Substitutions in a nanobody against a Methanothrix OB-fold protein

The target is an OB-fold nucleic acid binding domain protein from unclassified Methanothrix.

Target sequence: MRNIGYEGKMVVIEGIIETECPSGCWFIVNDDTGSIYVDILPSNFVIPQKRGEDAKVYGEVVIKDGDPMIIGKMVKISGEIYQ

Starting nanobody, numbered sequentially rather than by an antibody scheme: QVQLQESGGGLVQPGGSLRLSCAASGSIFSNNYMGWYRQTPGNQRELVATIISRGGTDYADSLKGRFTISRENAENTVYLQMNSLKPEDTAIYYCKYAPLTLFGSGGNYWGQGTQVTVSS

Modelled complex:
């Protein structure tokens, strides 16, 4: 599913970290309504392994190969901010 | 809507292997994630493994090396290869499917579970 109308918009999302790459460079945020892919490598930071914890993500909506995703600019987990 | 059909569970001796399968059908999004969770009576459901449609994987730390998740995107099917099984792996194994969308839409879907029993 593609949503071109949101490309380039800055958004805030919240949910549980469901899946996380081993180096902390991308992750999936899940809540009762669904899941979204967050990539933080383009922003030159990583997060520690925090699977199962609540996260708040500020980032930019992009479309990559037809798939919507978030480029994360700031991630807040348990009161700690990564950016 | 999405339906999940798990298969491959059963009774196996310690040290043995099983391969679980989960086929997703219905309104399937190509960009999605699937995974396996397990649960024993009186305990919370725990992650076993997840895989995104592009191939990235994640595993519970204690299971890494014994269990391997894989998928066949053309058939929307995820597999869990379980090797060197121990009695502690006895549980109901649940399949999960979730589309990867914008703003968390699309829902979360769970299978009915398949029993794995590791016993002499």

Every structure and binding outcome here is a prediction from a modeled interface, not a measurement.

1. What happens when the nanobody's Pro99, which grazes target Ser35 from CDR3, becomes Trp? The result is a large predicted loss, with no reliable bound arrangement. The bulky ring may not fit, or the loop may need proline's rigidity.

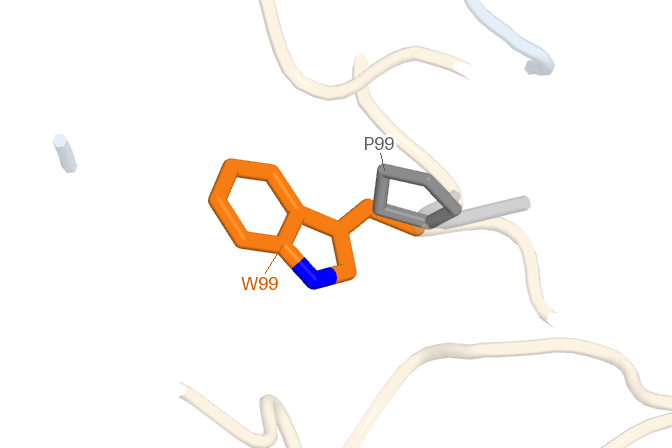
Pro99 to Trp, with the old side chain gray, the new one orange, and no target residue (otherwise blue) near enough to draw. Each close-up shows one of several predicted models, with close polar atoms joined by dashes; the text counts only contacts that most of the models share.

2. What does Asp58 to Ala do in CDR2? The aspartate rests against target Thr19, hydrogen-bonds to the Glu20 backbone and forms a salt bridge with Arg51. Replacing it is predicted to strengthen binding, and Ala58 enters the template. Alanine only brushes Thr19 and Glu20, while binder Thr50 and Leu100 gain packing on target Thr19 and Tyr37. Several polar contacts vanish, so perhaps burying a carboxylate near the target's Glu18 and Glu20 costs more than those bonds repay.

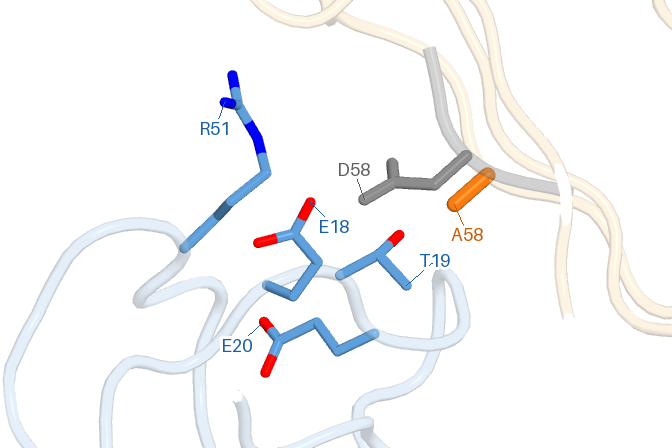
Asp58 to Ala, with target Glu18, Thr19, Glu20 and Arg51.

3. How does Gly56 to Tyr fare, at a CDR2 position that scarcely reaches target Trp26? It is predicted to weaken binding. The new ring lies against Trp26, but binder Arg54 now sits near the like-charged target Lys64. That repulsion may offset the added packing.

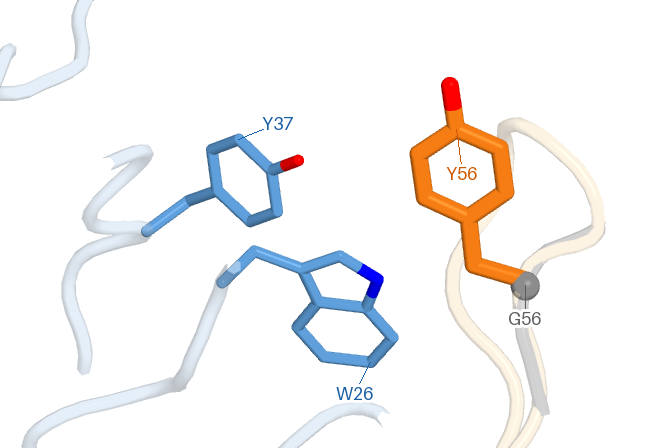
Gly56 to Tyr, with target Trp26 and Tyr37.

4. What comes of combining Ala58 to Asp with Leu102 to Val and Asn108 to Glu in CDR3? Ala58 skims target Thr19 and Glu20, Leu102 contacts Val61 and Pro68, and Asn108 hydrogen-bonds to Asn30 and the Asp31 backbone. Together they give a predicted loss. Asp58 recovers its old contacts and Val102 adds target Met69 and Ile70, but Glu108 holds nothing steadily. The two added acids may suit this acidic surface poorly, though their effects are not separated.

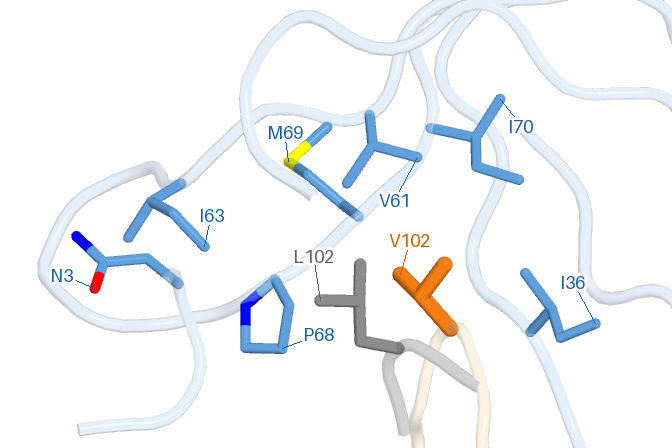
Leu102 to Val, with target residues including Val61, Pro68, Met69 and Ile70.

5. And what of Leu102 to Tyr alone, where leucine lies against target Val61 and Pro68? This is predicted to be damaging. Tyrosine keeps both partners, adds target Tyr6 and Ile70, and hydrogen-bonds to the Asn3 backbone. The extra contacts do not explain the loss, but a rigid ring may sit awkwardly in this hydrophobic patch.

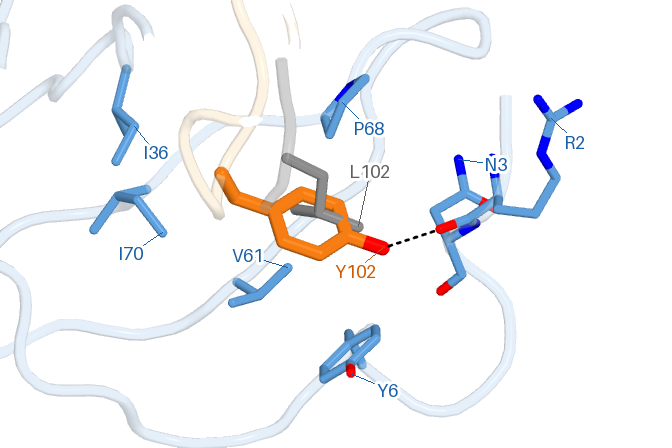
Leu102 to Tyr, with target residues including Asn3, Tyr6, Val61, Pro68 and Ile70.

6. What follows from Tyr33 to Val in CDR1? The tyrosine spans target Glu18, Ile28 and Ser35, hydrogen-bonding to the serine. The substitution is predicted to weaken binding. Valine keeps no stable contact, probably because it is too short to reach these strands and has no hydroxyl to offer.

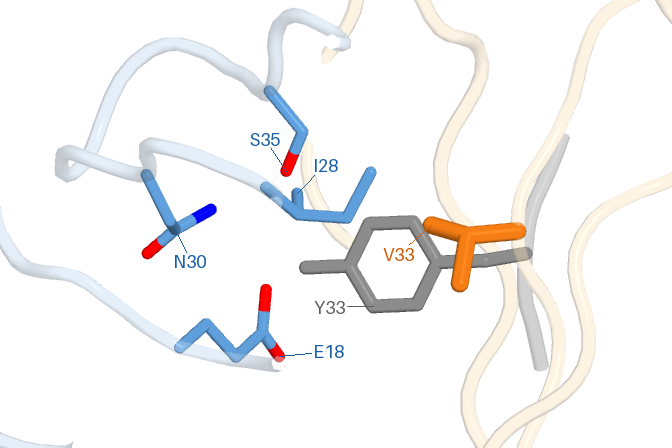
Tyr33 to Val, with target Glu18, Ile28, Asn30 and Ser35.

7. How do Asn31 to Lys, Thr57 to Glu and Lys96 to Leu act together? Asn31 in CDR1 leans on target Asp67, Thr57 in CDR2 grazes Pro22 and Trp26, and Lys96 in CDR3 forms a salt bridge with Glu18. The predicted loss is large, and no dependable complex emerges. Leaving Glu18 without its positive partner is a plausible cause, but any of the substitutions could contribute.

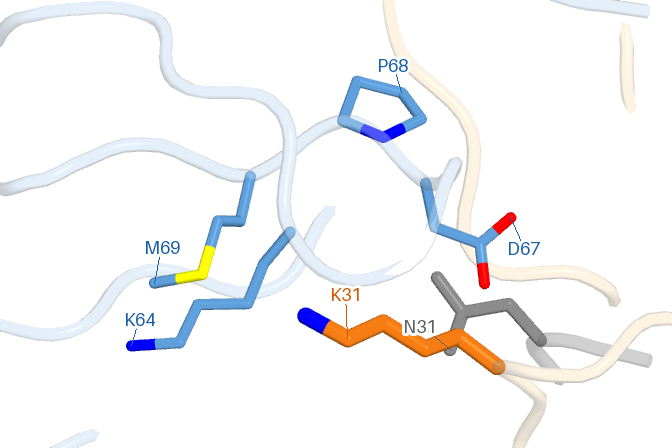
Asn31 to Lys, with target Lys64, Asp67, Pro68 and Met69.

8. What about Gly56 to Ser, Pro99 to Val and Leu102 to Phe? The first two positions lightly touch target Trp26 and Ser35 respectively, while Leu102 meets Val61 and Pro68. The set is predicted to be damaging. Ser56 settles against Trp26, Val99 still skims Ser35, and Phe102 adds target Asn3 and Ile36. However, binder Leu100 loses target Tyr37, and Gly107 loses its backbone bond to target Thr33, suggesting that CDR3 shifts unfavorably.

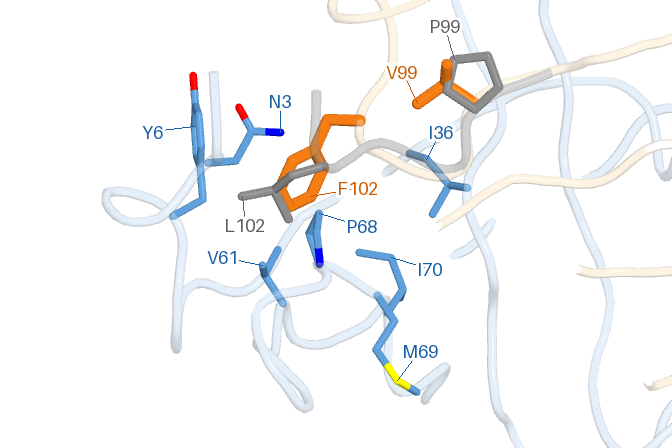
Leu102 to Phe and Pro99 to Val, with target residues including Asn3, Ile36, Val61 and Pro68.

9. Where do Ile52 to Thr in CDR2, and Thr101 to Val and Ser105 to Arg in CDR3, lead? Ile52 contacts target Tyr37, Thr101 pairs backbones with Ser35, and Ser105 brushes Thr33 and Gly34. They bring a predicted gain, and all join the template. Thr52 rests on Trp26, Val101 keeps the backbone bond and adds target Met1, Arg105 lies against Thr33, and binder Leu102 picks up Ile70. Better packing or added positive charge may help, but no single substitution can be credited.

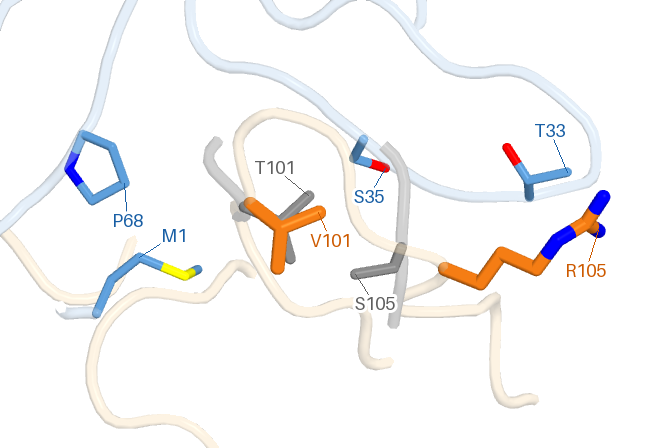
Thr101 to Val and Ser105 to Arg, with target Met1, Thr33, Ser35 and Pro68.

10. What is the effect of Asn31 to Arg, Thr50 to Asp and Gly56 to Pro? Asn31 touches target Asp67, Thr50 in CDR2 packs and hydrogen-bonds with Thr19, and Gly56 just reaches Trp26. Binding is predicted to weaken greatly. Arg31 gains a salt bridge to Asp67 and bonds to the Asp65 and Gly66 backbones, but Asp50 loses the Thr19 hydrogen bond and Pro56 has no lasting contact. Binder Tyr33 trades its Ser35 bond for one to Glu18, and Leu100 leaves target Ile28 and Tyr37. The new acid or the proline may disturb the central fit.

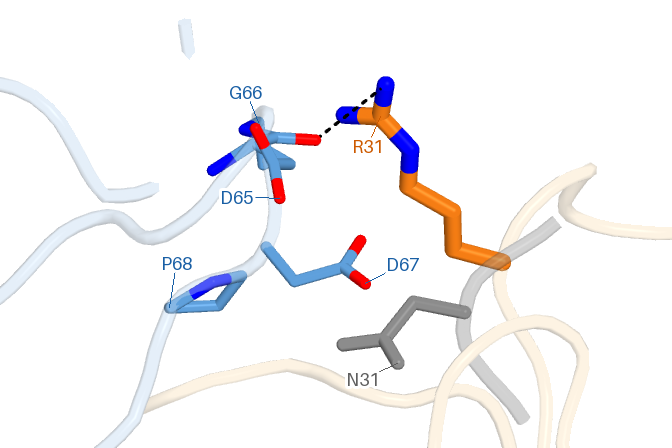
Asn31 to Arg, with target Asp65, Gly66, Asp67 and Pro68.

11. What does Leu102 to Val do by itself, with leucine now touching target Val61, Pro68 and Ile70? It is predicted to be advantageous, and the template takes it up. Valine retains those partners and adds Met69. A compact, branched side chain seems to nestle here better than leucine or an aromatic ring. This also suggests that the loss in variant 4 came from the accompanying substitutions, although the template differed.

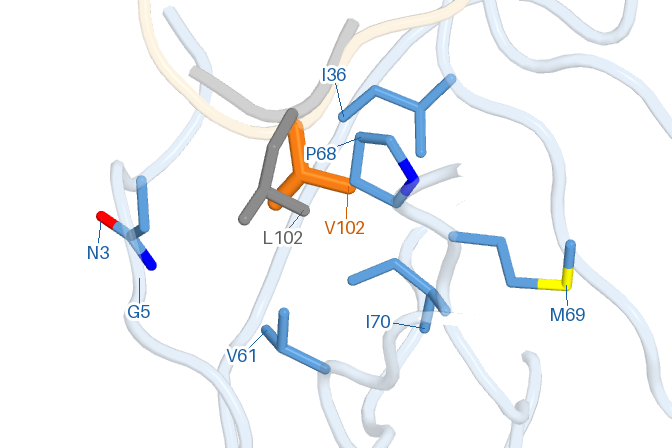
Leu102 to Val, with target residues including Val61, Pro68, Met69 and Ile70.

12. How does the template respond to Thr52 to Gly, Thr57 to Met and Arg105 to Val? Thr52 lies against target Trp26, Thr57 skims Pro22 and Trp26, and Arg105 contacts Thr33. The outcome is a predicted loss. Gly52 lets go of Trp26, while Met57 and Val105 keep their predecessors' contacts. The missing packing, the missing positive charge, or both may be responsible.

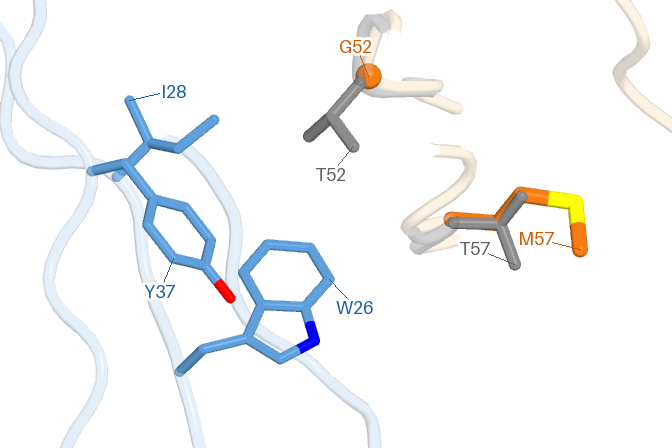
Thr57 to Met and Thr52 to Gly, with target Trp26, Ile28 and Tyr37.

13. What results from Asn31 to Glu, Tyr33 to Pro and Tyr59 to Trp? Asn31 meets target Asp67, Tyr33 covers Glu18, Ile28 and Ser35, and Tyr59 in CDR2 grazes Arg51. This is predicted to be severely damaging, leaving no credible docked structure. Proline removes a ring that variant 6 suggests is important, and Glu31 could repel Asp67, though the individual costs are unknown.

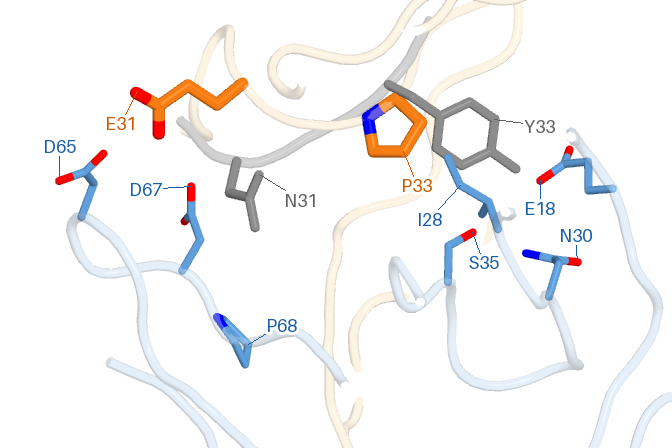
Tyr33 to Pro and Asn31 to Glu, with target residues including Glu18, Ile28, Ser35 and Asp67.

14. How does Gly56 to Tyr behave in the present template, where glycine still only brushes target Trp26? It is predicted to be tolerated, with binding about unchanged, and is not kept. The ring contacts target Trp26 and Tyr37. The contrast with variant 3 suggests that its effect depends on the surrounding residues, yet neither setting rewards the bulk.

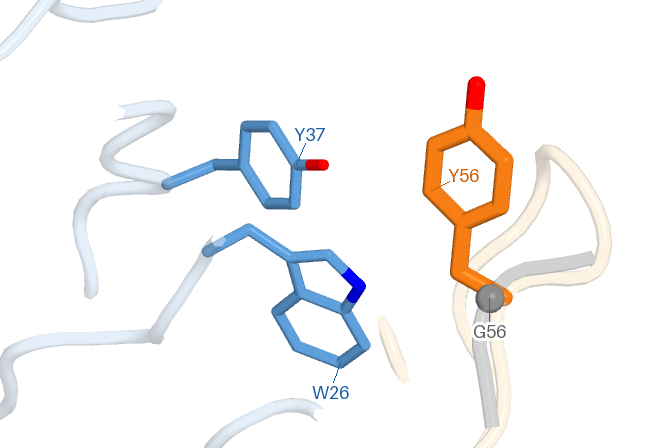
Gly56 to Tyr, with target Trp26 and Tyr37.

15. What happens with Asn31 to Leu alone, at the contact with target Asp67? Binding is predicted to weaken. Leucine still touches Asp67, and binder Ser30 gains a hydrogen bond to it. The contacts offer no clear explanation, though a greasy side chain may be a poor neighbor for a carboxylate.

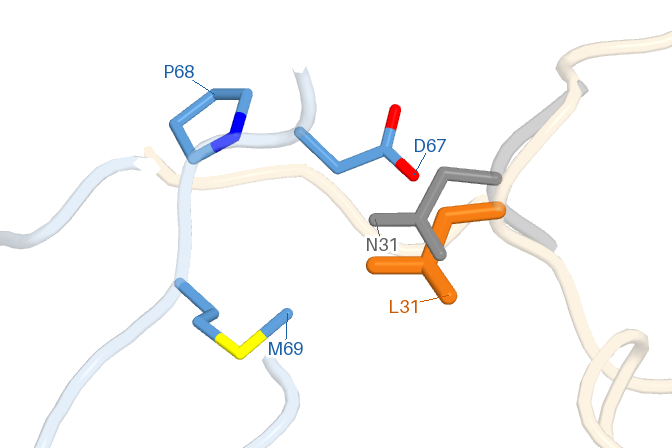
Asn31 to Leu, with target Asp67, Pro68 and Met69.

16. What does Thr57 to Phe do, where threonine makes glancing contact with target Pro22 and Trp26? Predicted binding stays about the same, and the template keeps threonine. Phenylalanine engages those residues no more closely, so this position probably lies at the fringe of the interface.

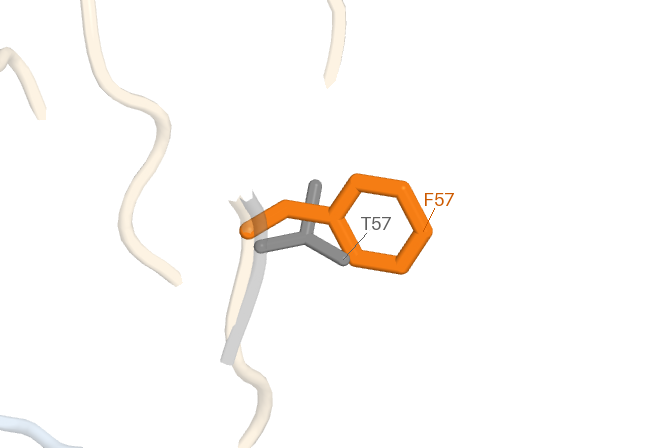
Thr57 to Phe, with no target residue near enough to draw.

The best design is variant 11, carrying Ile52 to Thr, Asp58 to Ala, Thr101 to Val, Leu102 to Val and Ser105 to Arg. It shows a large predicted gain over the starting nanobody, with a confidently modeled interface.

Final sequence: QVQLQESGGGLVQPGGSLRLSCAASGSIFSNNYMGWYRQTPGNQRELVATITSRGGTAYADSLKGRFTISRENAENTVYLQMNSLKPEDTAIYYCKYAPLVVFGRGGNYWGQGTQVTVSS

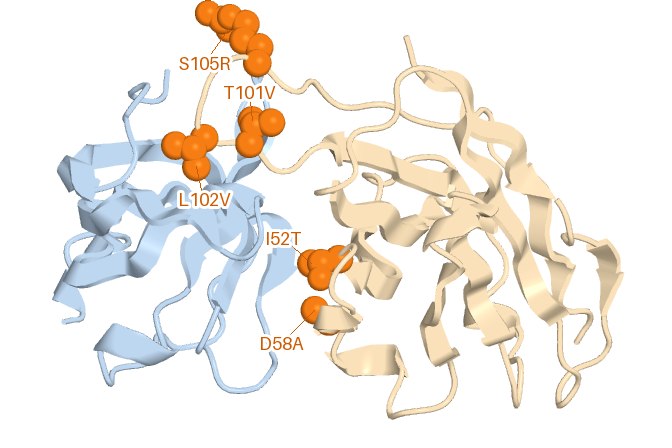
The final complex, with the target pale blue, the binder pale orange and the changed side chains as orange spheres.

What, then, does this target want? At the center, the predictions favor binder Tyr33 and Leu100 across target Ile28 and Ser35, with Lys96 and framework Tyr37 meeting target Glu18. In CDR3, they favor a small hydrophobic residue at 102 against target Val61, Pro68, Met69 and Ile70, with Phe103 alongside on Ile4 to Tyr6. The modeled loop is also held by backbone bonds to target Ser35 and Thr33, and by Asn108 bonding to Asn30 and Asp31.

In CDR2, the favored design has a small, uncharged residue at 58, Thr50 bonding to target Thr19, Thr52 on Trp26, and Arg54 pairing with Asp65 and Asp67. Thr52, Val101 and Arg105 are supported only as a group.

The predictions favor keeping Pro99 and the neutral, polar Asn31, and avoiding aromatic rings at 102, a short side chain at 33 and, more tentatively, new acids facing this acidic surface. Bulk at 56 or 57 brings no predicted benefit, and extra contacts alone do not make a better design.